# A nanobody against Cx9C motif-containing protein 4

A tyrosine on a target loop, met by several binder residues at once, is the landmark of this largely helical site. The target is mitochondrial Cx9C motif-containing protein 4 from Dothideomycetes, and the binder is a 118-residue nanobody.

Target sequence: MTRPEDGLKSEPPCHPQACAIQDCIQKNNYKEEKCQKQIDALYECCNLFYKKEGDEASTVSCPKANLLRLKMKQRSEGIK

Starting nanobody: EVQLVESGGGLVQPGGSLTLSCAASGSVSSILFMAWYRQAPGKKRELVAGILSTGGTNYMDSVKGRFTISRDNAKNSVYLQMNSLRAEDTAVYYCAAFSILSPSNKYWGQGTLVTVSS

All structures and outcomes here are computed predictions, unverified by measurement. Numbering is sequential along each chain and follows no antibody scheme.

At the start, the binder loops CDR1 and CDR2 cover target Gln22, Ile25, Gln26 and that tyrosine, Tyr30. CDR3 reaches across target Glu32, Ile39, Leu42 and Tyr43 to Pro63 and Lys71. Each trial makes substitutions in the baseline, the best nanobody so far, and is compared with it.

## Hydrophobic contacts in CDR1 and CDR3

Problem: What is the predicted verdict on leucine 32 to glycine with leucine 101 to arginine: tighter, looser or the same binding?

Solution: Much looser, and the variant cannot be placed reliably on the target. In the baseline, Leu32 rests on target Gln22, and Leu101 on target Ser61, Cys62 and Pro63. Glycine removes one side chain and arginine brings charge to an uncharged patch, so either could be responsible.

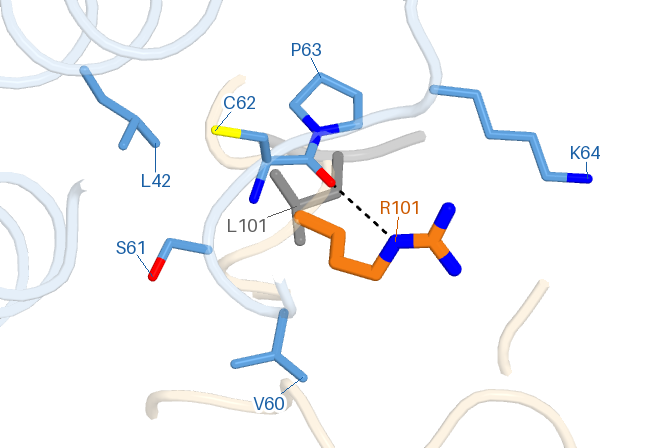
Leucine 101 to arginine, with the old side chain gray, the new one orange, and target residues including Ser61, Cys62 and Pro63 blue. Throughout, dashed lines are the polar contacts of just the one model drawn; the text counts only contacts that most of the models share.

Problem: Is the leucine 32 to isoleucine variant predicted to be the better binder?

Solution: No, it is predicted to be comparable, and leucine stays. Both isomers lie against target Gln22, which suggests that this CDR1 contact is indifferent to where the side chain branches.

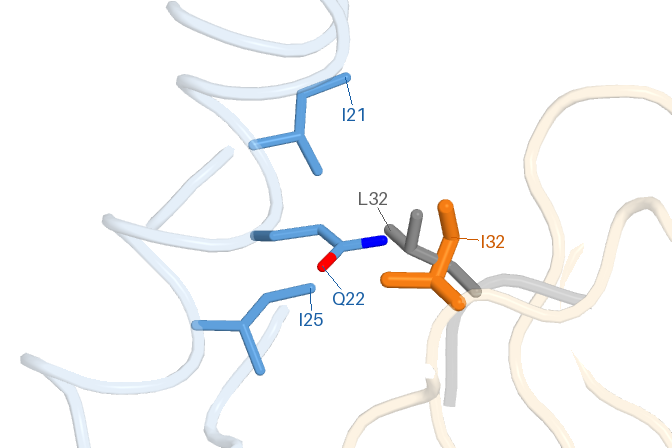
Leucine 32 to isoleucine beside target Ile21, Gln22 and Ile25.

Problem: Is tighter or looser binding expected after isoleucine 100 to tyrosine?

Solution: Neither, really, so the baseline stands. This CDR3 residue keeps its backbone hydrogen bond to target Tyr43 and its contact with Leu42, while trading target Ile39 for Ile21. Binder Ser53, Phe98 and Leu101 each give up a contact, perhaps offsetting anything the larger ring offers.

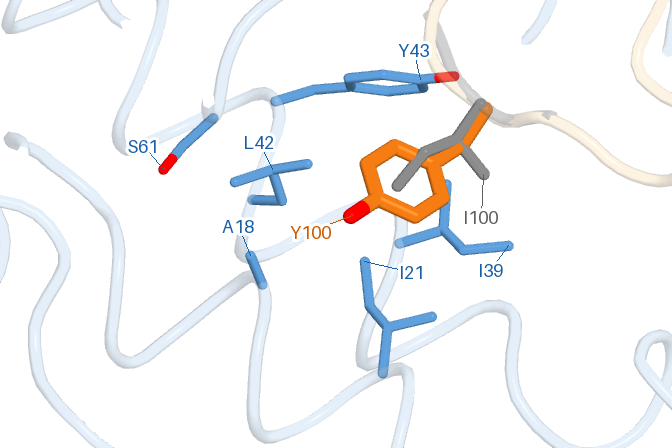
Isoleucine 100 to tyrosine among target Ile21, Ile39, Leu42 and Tyr43.

## The CDR2 turn

Problem: Does threonine 54 to glycine give tighter, looser or the same predicted binding?

Solution: The same, and threonine is retained. Thr54 forms a hydrogen bond with target Gln22, which glycine only grazes. That bond seems to be worth little, possibly because water can replace it.

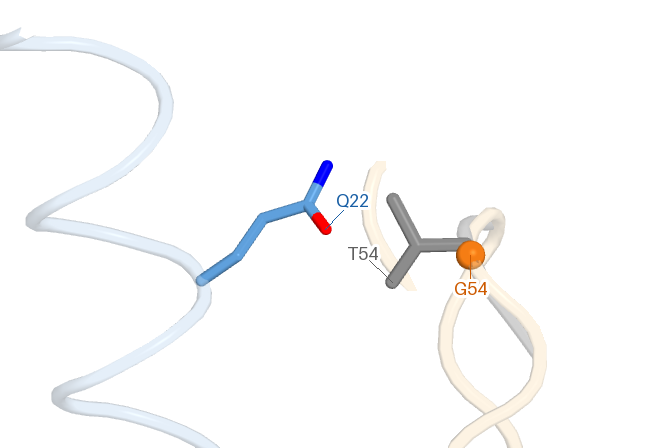
Threonine 54 to glycine next to target Gln22.

Problem: Is glycine 56 to histidine predicted to make a better binder?

Solution: No, a worse one. The Gly56 backbone forms a hydrogen bond with target Tyr30. With histidine, the nanobody docks differently and the new residue merely brushes target Gln22. Glycine permits close approaches and unusual backbone angles, and this turn may need them.

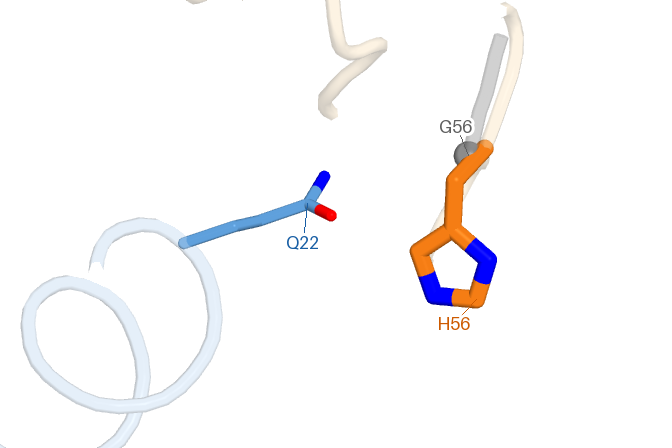
Glycine 56 to histidine near target Gln22, with the old binder laid onto the new pose.

## CDR3 and CDR2 along the helices

Problem: What is the modelled verdict on isoleucine 100 to proline: tighter, looser or the same?

Solution: Tighter, and this becomes the baseline. The backbone hydrogen bond to target Tyr43 survives, although isoleucine's packing against target Ile39 and Leu42 is gone. Binder Lys106 gains packing against target Glu32. Proline restricts the backbone, so the benefit may come from holding CDR3 in a suitable shape.

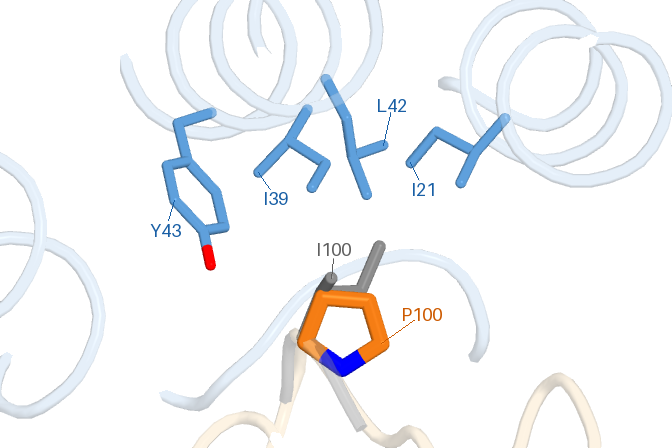
Isoleucine 100 to proline among target Ile21, Ile39, Leu42 and Tyr43.

Problem: Is binding predicted to tighten or loosen after leucine 52 to methionine?

Solution: Neither, and leucine stays. Both CDR2 residues touch target Ile25 and Tyr30 and keep a backbone hydrogen bond to Tyr30. Methionine exchanges target Gln26 for Gln22, while binder Ser53 and Thr54 lose their hydrogen bonds to Gln22. The trade appears roughly even.

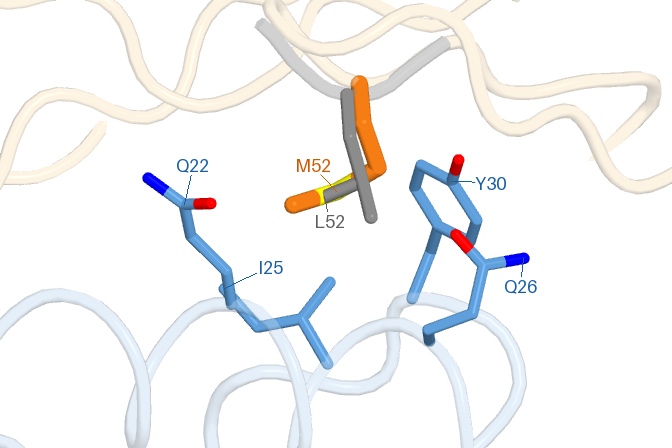
Leucine 52 to methionine facing target Gln22, Ile25, Gln26 and Tyr30.

Problem: Does serine 102 to leucine leave computed binding tighter, looser or the same?

Solution: Tighter, so Leu102 joins Pro100 in the baseline. Either residue bonds to target Lys71 through its backbone. The difference appears nearby in CDR3, where Pro100 now settles against target Ile39 and Tyr43. Leucine may therefore help indirectly, by changing how the loop sits.

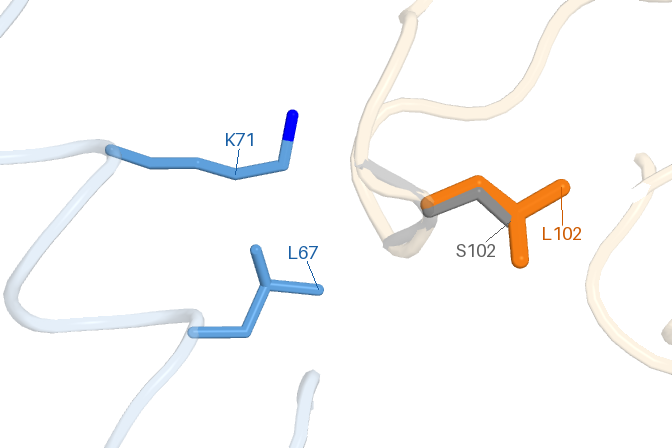
Serine 102 to leucine near target Leu67 and Lys71.

Problem: Is the leucine 102 to aspartate variant predicted to bind better?

Solution: No, it is predicted to bind worse. The backbone bond to target Lys71 persists, but the new negative charge forms no salt bridge with it. Binder Pro100 loses its packing against target Ile39 and Tyr43, although binder Phe98 picks up Ile39. This again suggests that position 102 influences the seating of the loop.

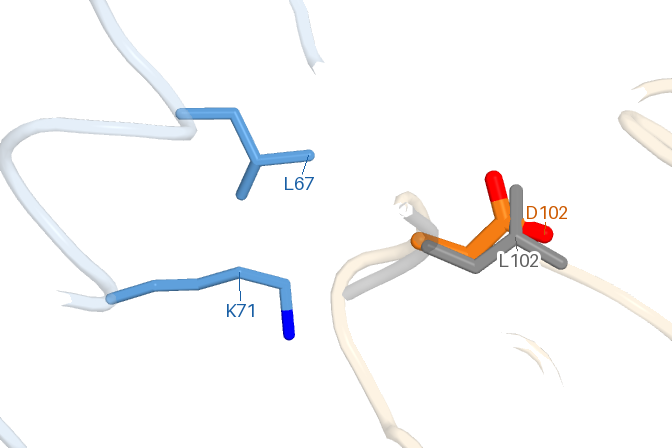
Leucine 102 to aspartate near target Leu67 and Lys71.

## Residues on and behind the binding face

Problem: Is tighter or looser binding expected after leucine 32 to isoleucine with glycine 50 to asparagine?

Solution: Far looser. Leu32 leans on target Ile21 and Gln22 in this baseline, whereas Ile32 hardly reaches the target. Asn50 in CDR2 presses against target Tyr30, which glycine only skims. Binder Leu52 loses target Ile25 and its backbone bond to Tyr30, and binder Ser53 loses its bond to Gln22. Since isoleucine alone is neutral in an earlier baseline, crowding at position 50 is the likelier cause.

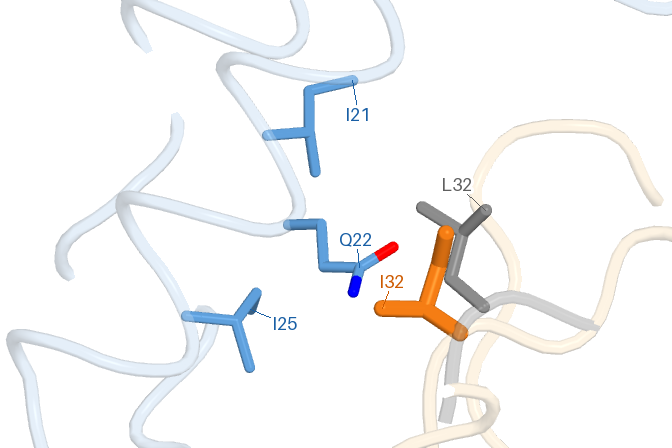
Leucine 32 to isoleucine with target Ile21, Gln22 and Ile25.

Problem: What is the predicted verdict on leucine 52 to tyrosine with proline 100 to serine: tighter, looser or the same?

Solution: Much looser, with no dependable bound arrangement. The pair alters both the Leu52 contact with target Ile25, Gln26 and Tyr30 and the Pro100 contact with target Ile39 and Tyr43. A bulky ring could crowd CDR2 and serine could slacken CDR3, but their effects cannot be separated.

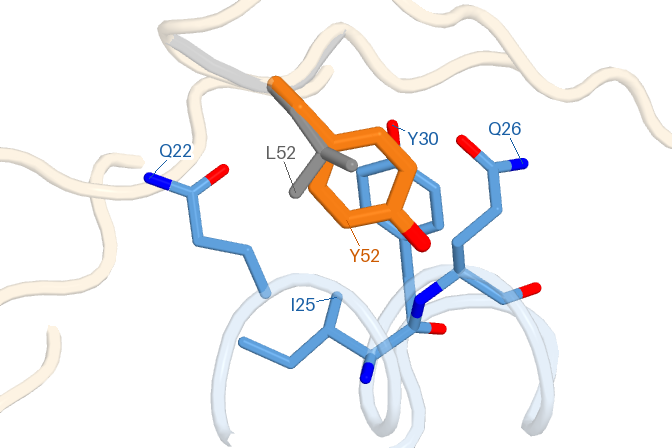
Leucine 52 to tyrosine by target Gln22, Ile25, Gln26 and Tyr30, with the variant laid onto the earlier design's pose.

Problem: Is methionine 34 to threonine predicted to make a better binder?

Solution: No, a comparable one, and methionine remains. Neither side chain at this CDR1 position makes lasting contact with the target, which probably explains the tolerance.

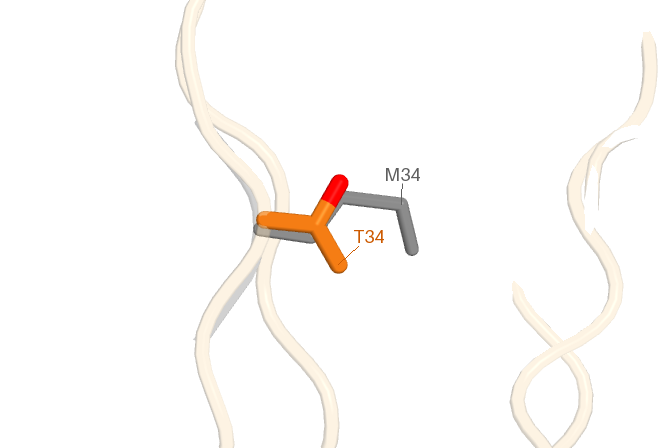
Methionine 34 to threonine, with no target residue close enough to draw.

Problem: Does modelled binding tighten or loosen after proline 100 to leucine?

Solution: It loosens. Leucine keeps proline's contacts with target Ile39 and Tyr43 and even adds Ile21, while binder Lys106 stops packing against target Glu32. As in the comparison with isoleucine, proline's constraint on the backbone seems to matter more than hydrophobic reach.

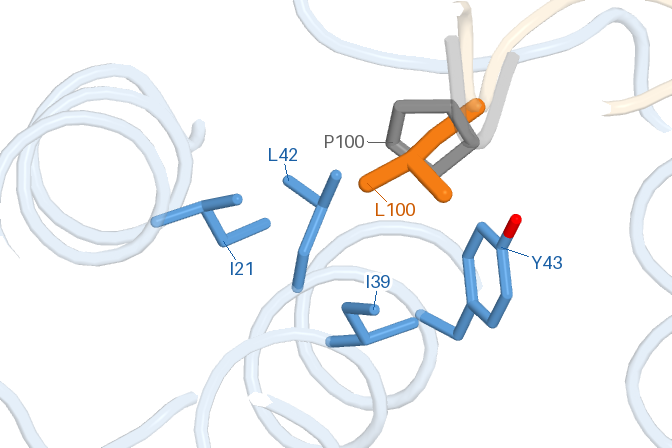
Proline 100 to leucine among target Ile21, Ile39, Leu42 and Tyr43.

Problem: Does leucine 52 to aspartate give tighter, looser or the same predicted binding?

Solution: The same, so leucine is kept. Aspartate gives up target Ile25 but both touches and hydrogen bonds to Gln26 and Tyr30. Binder Thr54 switches its bond from target Gln22 to Gln26, binder Thr57 loses its bond to Gln26, and target Ile39 passes from binder Pro100 to Phe98. This partly polar surface apparently accepts hydrogen bonds in place of hydrophobic packing.

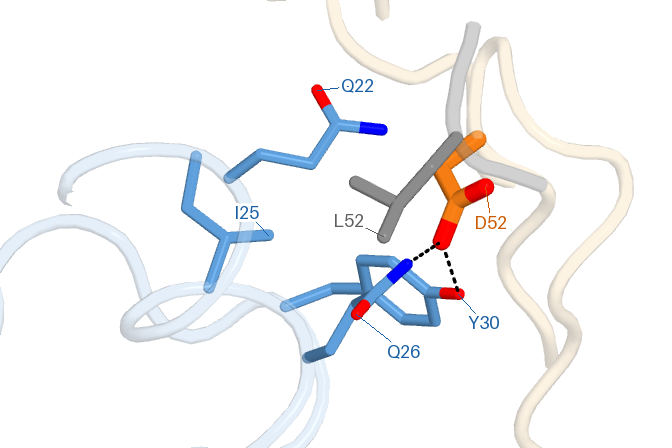
Leucine 52 to aspartate facing target Gln22, Ile25, Gln26 and Tyr30.

Problem: Is the variant combining leucine 32 to valine and proline 103 to glutamate predicted to bind better?

Solution: Yes, it is predicted to be better, and both substitutions enter the baseline. Val32 keeps target Gln22 but lets go of Ile21. Glu103 in CDR3 lies against target Leu67, as proline does, and binder Phe98 loses target Ile25. These contacts do not explain the gain, and neither substitution can be credited alone.

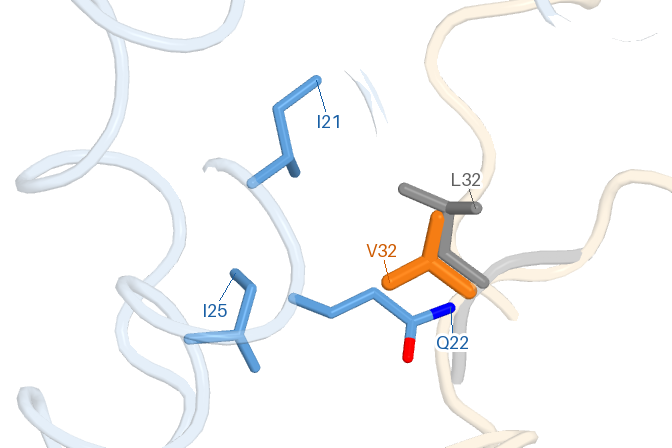
Leucine 32 to valine beside target Ile21, Gln22 and Ile25.

## Around target Tyr30 and Glu32

Problem: Is tighter or looser binding expected after glycine 50 to threonine with phenylalanine 98 to isoleucine?

Solution: Far looser, and no convincing complex emerges. In the baseline, Gly50 sits just within reach of target Tyr30, and Phe98 in CDR3 rests on target Glu32. Threonine may crowd the tyrosine, as suspected for asparagine, but losing the aromatic ring could matter as much.

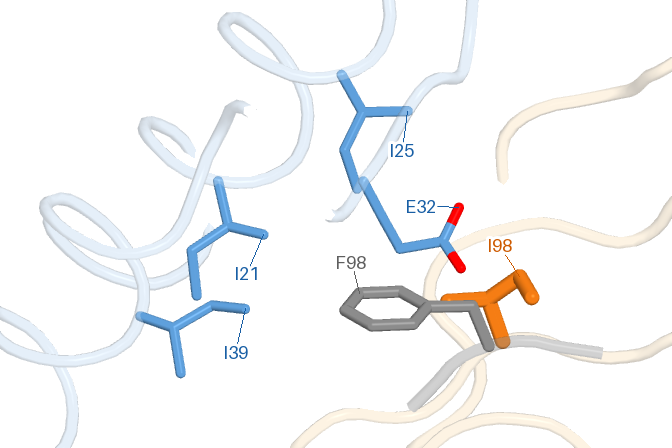
Phenylalanine 98 to isoleucine among target Ile21, Ile25, Glu32 and Ile39.

Problem: What is the computed verdict on phenylalanine 33 to tryptophan: tighter, looser or the same?

Solution: Much looser. Phe33 in CDR1 spans target Ile25, Tyr30 and Glu32. Tryptophan keeps the first two, but neither it nor binder Lys106 packs against Glu32. New hydrogen bonds, from the binder's Gly50 and Ile51 backbones to target Tyr30 and from binder Asn58 to target Asn29, do not compensate. The larger ring probably shifts a closely fitted interface.

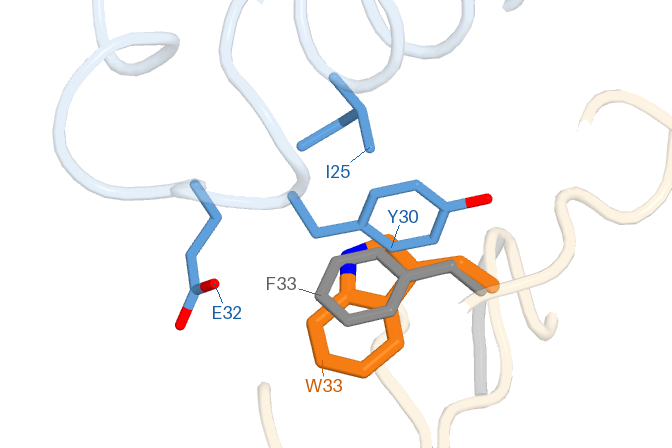
Phenylalanine 33 to tryptophan against target Ile25, Tyr30 and Glu32.

## The whole interface

The best design in the series carries leucine 32 to valine, isoleucine 100 to proline, serine 102 to leucine and proline 103 to glutamate. It is predicted to bind far better than the start, and its interface is modelled with confidence.

Final nanobody: EVQLVESGGGLVQPGGSLTLSCAASGSVSSIVFMAWYRQAPGKKRELVAGILSTGGTNYMDSVKGRFTISRDNAKNSVYLQMNSLRAEDTAVYYCAAFSPLLESNKYWGQGTLVTVSS

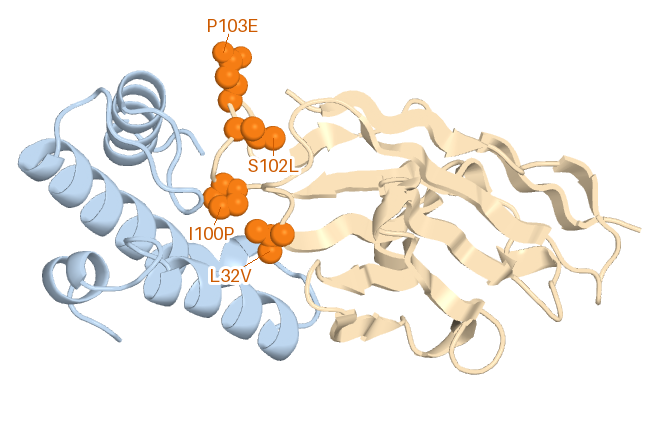
The final complex, with the target pale blue, the binder pale orange and the side chains that differ from the start as orange spheres.

Around target Tyr30, the predictions favor phenylalanine at binder position 33 and glycine at 56. Glycine probably suits position 50 too, though its replacements appear only in pairs. Position 52 accepts leucine, methionine or aspartate, position 54 can do without its hydroxyl, and an aliphatic residue at 32 suits target Gln22.

In CDR3, they favor proline at 100 against target Ile39 and Tyr43, and leucine over serine or aspartate at 102. Glu103 is favored together with Val32. The best design also keeps Leu101 on the target loop from Ser61 to Pro63, Asn105 bonded to target Lys71, and both Phe98 and the Lys106 salt bridge at target Glu32.

The predictions argue against tryptophan at 33, histidine at 56 and aspartate at 102. They also disfavor the pairs Gly32 with Arg101, Ile32 with Asn50, Tyr52 with Ser100, and Thr50 with Ile98. Overall, this target appears to reward room for its Tyr30 and a well-seated CDR3 more than added bulk.